# Shaping a minibinder against a cotton glycogen-binding domain protein

The starting design is an 88-residue minibinder that lays a strand and a helix against its target, an AMP-activated protein kinase glycogen-binding domain-containing protein from Gossypium (cotton). All structures and outcomes here are computed predictions, untested by experiment.

Target sequence, possibly one domain of the protein: MMQIRNHPLVQKSTHYKDFHQEQKRAVMITWCFGGKRVAITGSWENWKTIEPLHSLGKDFIIIKMLPFGVYHYQFIVDELRRYAPNLPCEFDESGNAYNILDLHVFLNFVFHLDCRFIKQR

Starting design: MSLEELEKIDASKLSDEELADIFKEFAKDGIDIEVDPKGGVFSATFTVNAKNFTEENIKKILKIMKILHDVAKKNGATEFSITIKLIQ

Structure prediction before any mutation:
Amino acid sequence: MMQIRNHPLVQKSTHYKDFHQEQKRAVMITWCFGGKRVAITGSWENWKTIEPLHSLGKDFIIIKMLPFGVYHYQFIVDELRRYAPNLPCEFDESGNAYNILDLHVFLNFVFHLDCRFIKQR
Amino acid sequence: MSLEELEKIDASKLSDEELADIFKEFAKDGIDIEVDPKGGVFSATFTVNAKNFTEENIKKILKIMKILHDVAKKNGATEFSITIKLIQ
């Protein structure tokens, strides 16, 4: 129990997309830092789309099918761009932070999420 | 079971028997759902053959996750835990 909360699903630093037809893999992306409306945008569609995450209690999730490759993404939380510090990230030359998603050939066989309803005192 | 039918479900009025029927419908789509309410942690495990992990079925899984979350909350669980297993 308890080891895999908002853990990166599969991480490898590769420059993918050399030449080939893409075999898609599933990924679950979570936002666990609050907000009323949470969406995601990323390099998978050249930053052209903003997709809402589904709320699940205080957490937000989205499941995507993406070709193998390396992607950069950001969350949009109540109209502000944010990154999730508990997930892999990198910074550009201007200091902007982006989350990074490295999808390689092997599928992730288990996704896990814990949600708490009641805080203990 | 269609996504449209799932969207009409009111978790606050859902009986255990109705929930079991929904799980049987998911099984026809190759999605096995097991729940365990023990110890204040409501656990839901989805076991899905990778060939059945389609965009349509993902939408259904997300919707039933929300329903199970609301059921767990209504029944007094302190935590809701989700696991999705993709098998070959």

The binder's third strand and the loop before it form backbone hydrogen bonds along the target's Phe109 to Phe117. The binder's third helix lies alongside, with Ile58 and Leu62 against target Ile63 and its neighbors, and His69 against target Leu56, Gly57 and Phe117. From a loop, binder Phe53 reaches target Ala26, Ile63 and Met65.

Each design is made from, and compared with, the best so far, called the current lead.

## The edge of the interface

Does Ala50→Leu outperform the starting design? Yes, it is predicted to bind better and becomes the current lead. Neither side chain at this loop position keeps a stable contact with the target. Binder Leu62 gains a backbone hydrogen bond to target His54, but the contacts offer no direct explanation.

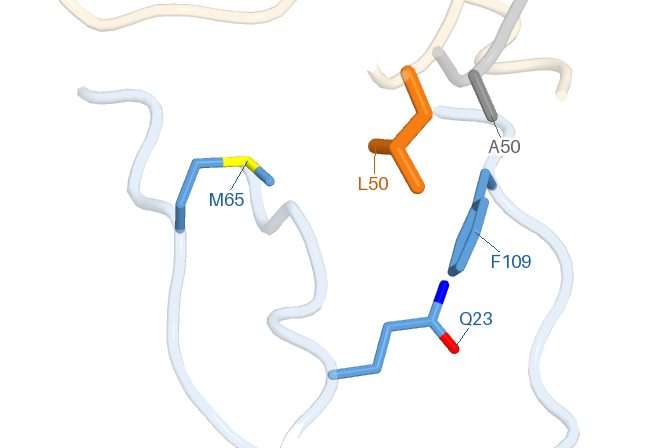
Ala50→Leu, with the old side chain in gray, the new one in orange, and target Gln23, Met65 and Phe109 in blue. Only one of the repeated predictions is pictured each time, with dashes for its possible hydrogen bonds; the text counts only contacts that most of the models share.

What happens to binding with Leu86→Ile + Gln88→Leu? Predicted binding decreases, so the lead stands. Strand position 86 keeps its backbone bond to target Phe109 and still touches Phe109 and Phe111, while the terminal Leu88 adds a contact with Phe109. These contacts leave the decline unexplained.

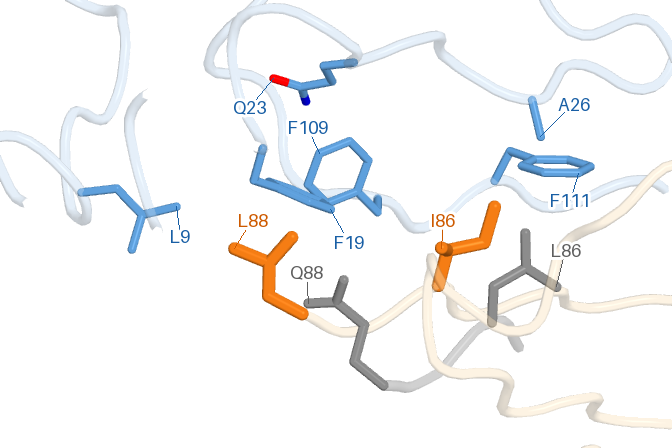
Leu86→Ile + Gln88→Leu, with target residues including Ala26, Phe109 and Phe111.

## The helix and its neighboring loop

Does Phe53→Ile + His69→Leu enhance binding? No, it sharply reduces predicted binding and is discarded. The variant cannot be placed reliably on the target, so its contacts are unknown. Losing rings at both ends of the interface, beside target Ile63 and Phe117, may spoil the fit, but neither mutation can be singled out.

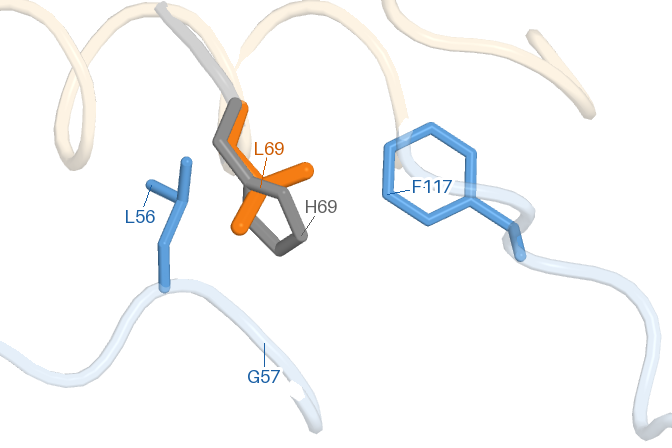
His69→Leu, overlaid on the earlier design's pose, with target Leu56, Gly57 and Phe117.

Does Phe53→Lys + Leu62→Val outperform the current lead? No, it is predicted to bind far worse and is dropped. No dependable bound arrangement emerges. Lysine would bring a charge to the nonpolar patch of target Ala26, Ile63 and Met65, and valine would shorten a helix side chain that reaches target His54, Ile61 and Ile63. Either could be costly.

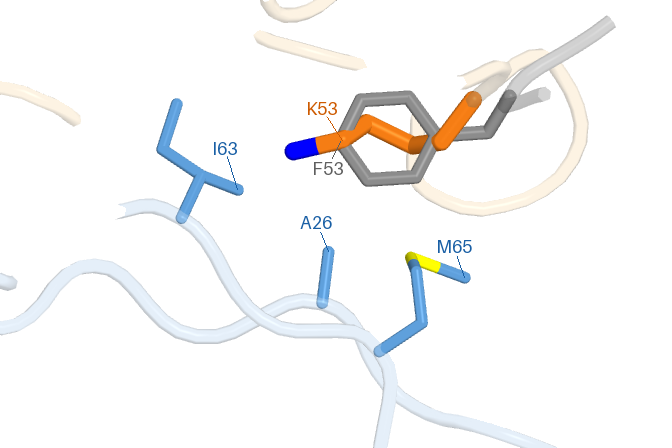
Phe53→Lys, with target Ala26, Ile63 and Met65.

## The strand and helix side by side

How does binding respond to Ile58→Val + Ile82→Val? It is predicted to decrease, and the lead is unchanged. On the helix, Val58 keeps target Ile63 but no longer reaches target Met65. On the strand, Val82 retains its backbone bond to target Leu113 and adds one to His112, but stops nestling against Leu113.

Elsewhere, binder Met65 meets target Leu56, and binder Leu62 loses its bond to target His54. Reduced nonpolar contact may explain the decline, though the two mutations need not contribute equally.

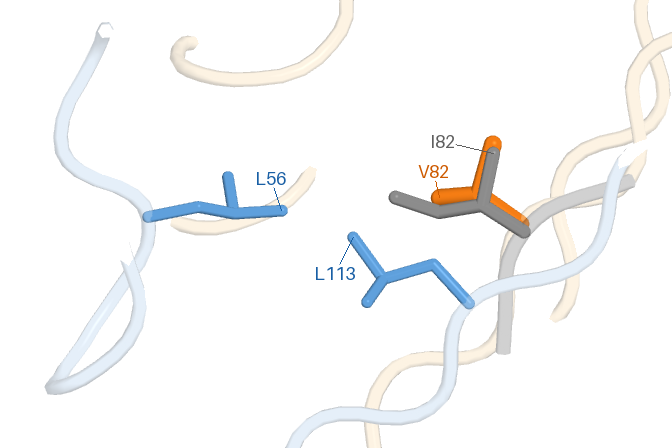
Ile82→Val, with target Leu56 and Leu113.

Does Phe80→Leu + Ile84→Val strengthen binding? No, modelled binding weakens, and the pair is set aside. Both strand positions keep their backbone bonds, and Val84 still touches target Phe111. However, Phe80 spans target Leu56 and Phe117, whereas Leu80 reaches only Phe117. The smaller side chains probably fill the interface less well.

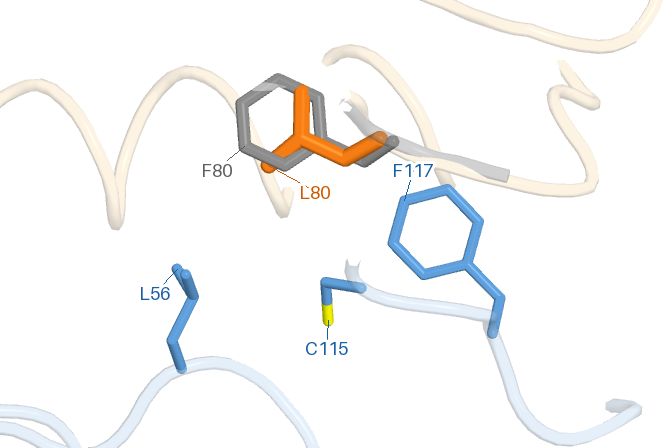
Phe80→Leu, with target Leu56, Cys115 and Phe117.

Does Lys73→Glu + Ile82→Val outperform the current lead? Yes, it is predicted to bind better, and both mutations are carried forward. Helix position 73 rests against target Phe117 with either charge. Val82 again keeps its backbone bond to target Leu113 while giving up the packing, and binder Met65 again meets target Leu56. Since Val82 also appears in a losing design, the accompanying mutation seems to matter, but neither change is tested alone.

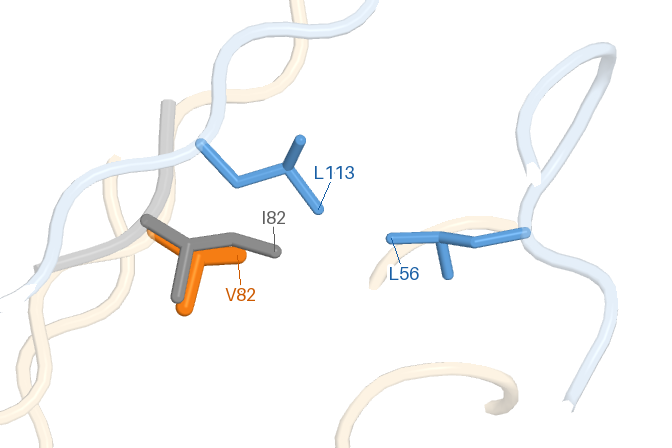
Ile82→Val, shown beside target Leu56 and Leu113.

## Around target Phe117

What happens when Thr78→Glu is introduced? Predicted binding stays about the same, so the lead keeps threonine. Either loop residue bonds to target Phe117 backbone to backbone, which probably explains why the side chain matters little.

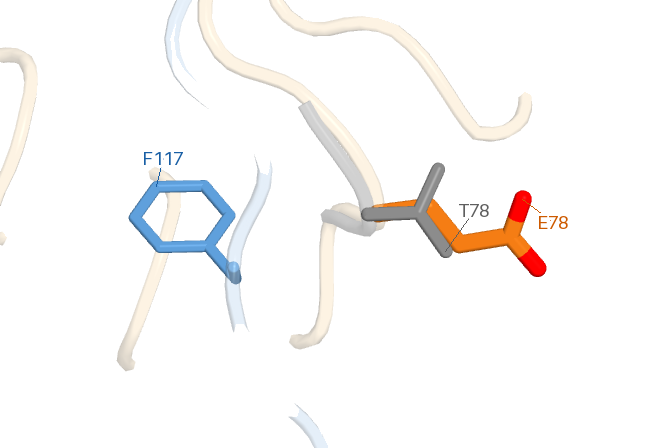
Thr78→Glu, with target Phe117.

Does Lys66→Phe + Ala77→Leu enhance binding? No, predicted binding falls steeply, and neither is kept. In the lead, helix residue Lys66 only grazes target Ser55 and Leu56, while loop residue Ala77 sits against target Phe117. The bulkier replacements may crowd these surfaces, but with no trustworthy placement for the variant, that remains a guess.

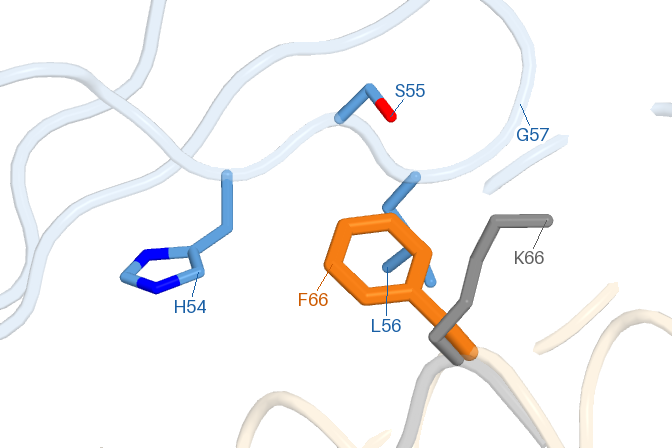
Lys66→Phe, overlaid on the earlier design's pose, with target His54, Ser55, Leu56 and Gly57.

Does His69→Leu + Val82→Ile do better than the current lead? No, it is predicted to underperform by a wide margin and is rejected. Leu69 keeps target Leu56 and Phe117 but trades Gly57 for Met2, while Ile82 regains its packing against target Leu113. Binder Lys66 and Phe80 gain contacts with target Ser55 and Cys115, respectively, but binder Met65, Ala72 and Leu86 lose theirs with target Leu56, Phe117 and Phe111.

Because earlier leads carry Ile82, suspicion falls mainly on position 69. Histidine's flat, polar ring may fit there in a way that branched leucine cannot.

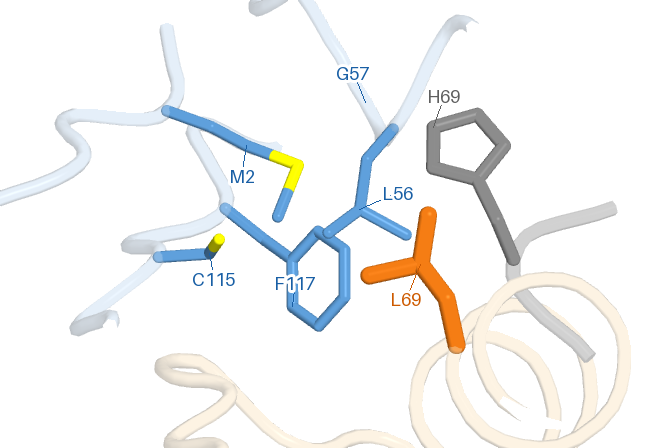
His69→Leu, with target Met2, Leu56, Gly57, Cys115 and Phe117.

What does Phe53→Tyr + His69→Thr do to binding? Predicted binding drops greatly, and the lead stays. The variant's position on the target is too uncertain to give contacts. Tyrosine would add a hydroxyl at a nonpolar patch, and threonine may be too short to bridge target Leu56 and Phe117. Their separate effects are unknown.

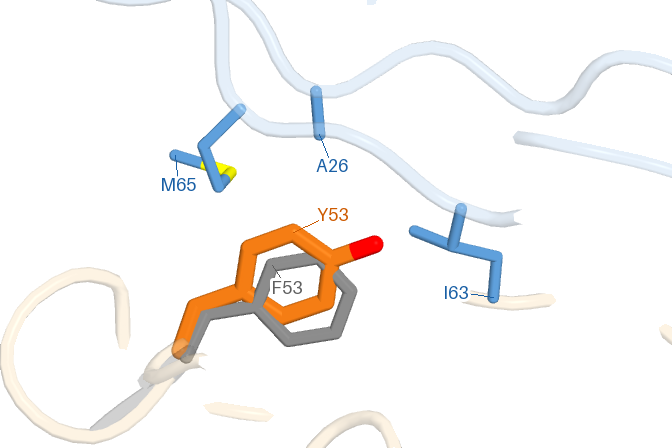
Phe53→Tyr, overlaid on the earlier design's pose, with target Ala26, Ile63 and Met65.

## Along the paired strands

Does Ile84→Ser improve binding? No, this mutation alone greatly reduces predicted binding and is discarded. Serine keeps both the backbone bond and the contact with target Phe111. That ring gains binder Phe53 as a neighbor but loses binder Leu86, and binder Met65 parts from target Leu56. A small polar side chain probably covers this hydrophobic surface poorly, even with the strands still paired.

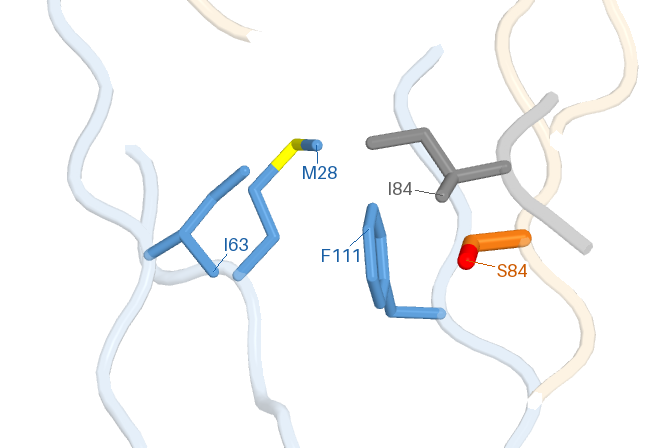
Ile84→Ser, with target Met28, Ile63 and Phe111.

Does Phe80→Val + Lys85→Phe outperform the current lead? No, its computed binding is far worse, and it goes no further. Val80 loses the ring's packing against target Leu56 and Phe117, and its backbone bond moves from target Cys115 to Phe117. Position 85 shifts from target Val110 to His112. Binder Ala72 and Ala77 also lose target Phe117, and binder Ser81 loses its hydrogen bond to target Asp114. This suggests that the strand slips along its partner, perhaps for lack of the Phe80 anchor.

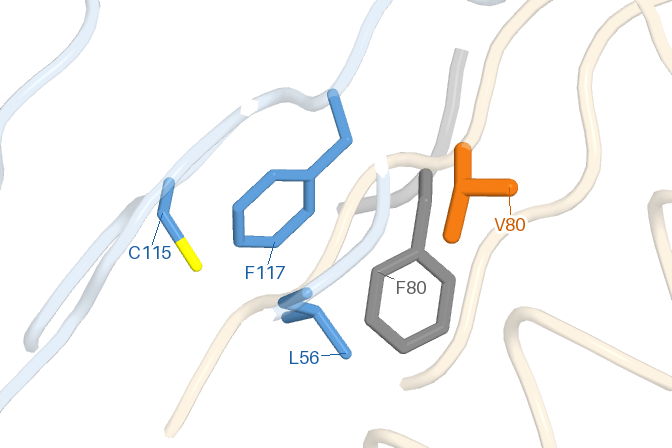
Phe80→Val, with target Leu56, Cys115 and Phe117.

What happens to binding with Phe53→Met + Glu79→Arg? Predicted binding increases, and this design becomes the current lead. On the strand, Glu79 places a negative charge near target Asp114, whereas Arg79 forms a salt bridge with it and lies against target Arg116. In the loop, Met53 keeps target Met65 but gives up Ala26 and Ile63. Turning repulsion into attraction is a plausible source of the gain, although the flexible, nonpolar methionine may also contribute.

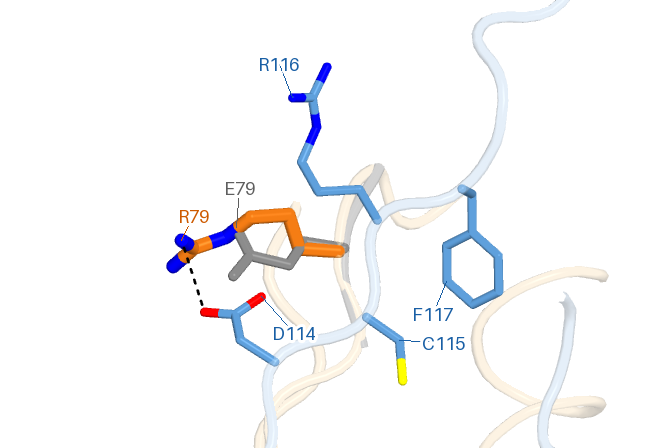
Glu79→Arg, with target Asp114, Cys115, Arg116 and Phe117.

Does Thr78→Glu + Ile87→Leu enhance binding? No, predicted binding is essentially unaltered, and neither is adopted. Position 78 keeps its backbone bond to target Phe117, and strand position 87 has no lasting target contact either way. Binder Lys85 loses touch with target Val110 at little apparent cost.

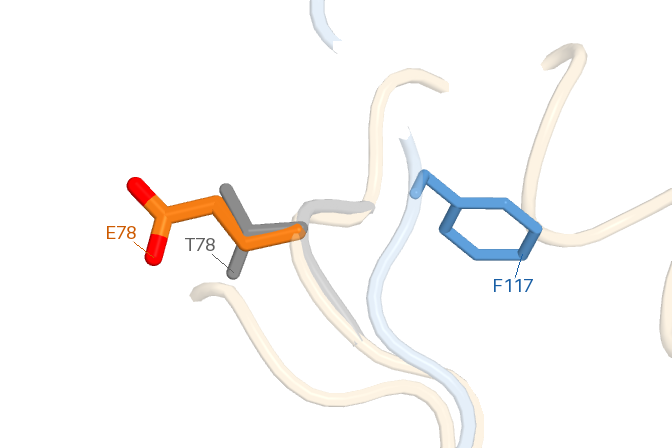
Thr78→Glu, shown beside target Phe117.

## The middle of the helix

Does the binder mutation Met65→Leu outperform the current lead? No, the two are predicted to perform alike, so methionine stays. Methionine rests against target Leu56 and Ile61, which leucine only brushes, suggesting that close packing here is not essential.

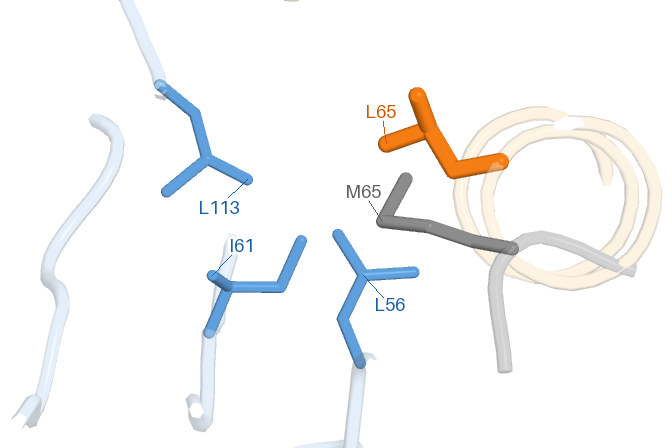
Binder Met65→Leu, with target Leu56, Ile61 and Leu113.

## The whole interface

The best design carries Ala50→Leu + Phe53→Met + Lys73→Glu + Glu79→Arg + Ile82→Val. It is predicted to bind far better than the starting design, and its interface is modelled with confidence.

Final design: MSLEELEKIDASKLSDEELADIFKEFAKDGIDIEVDPKGGVFSATFTVNLKNMTEENIKKILKIMKILHDVAEKNGATRFSVTIKLIQ

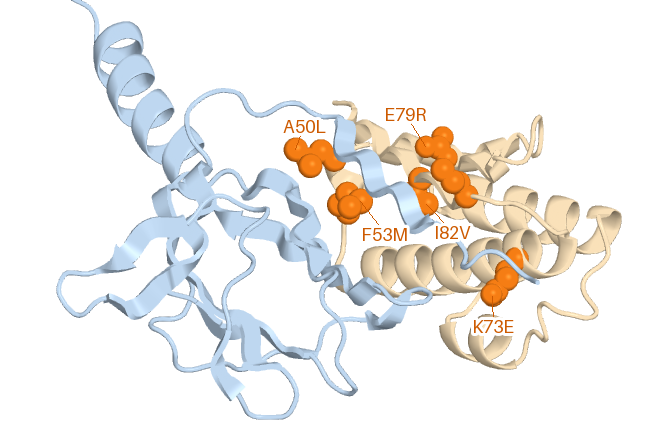
The final complex, with the target in pale blue, the binder in pale orange, and side chains that differ from the start as orange spheres.

The predictions favor a binder strand paired with target Phe109 to Phe117 and backed by substantial hydrophobic side chains. The clearest case is binder Ile84 against target Phe111. Paired mutations also support an aromatic Phe80 and the His69 ring, both spanning target Leu56 and Phe117, and Leu86 beside target Phe109.

Around target Ile63 and Met65, the favored designs keep nonpolar side chains with enough reach: binder Met53, Ile58 and Leu62. A positive residue at binder position 79 appears to suit target Asp114. Leu50, and Glu73 together with Val82, are favored for less obvious reasons, while positions 65, 78 and 87 tolerate the mutations tried.

The predictions argue against a small polar residue at binder position 84. Less certainly, because the mutations come in pairs, they also discourage shrinking 58, 62 or 80, replacing His69, putting a charge at 53, and adding bulk at 66 and 77.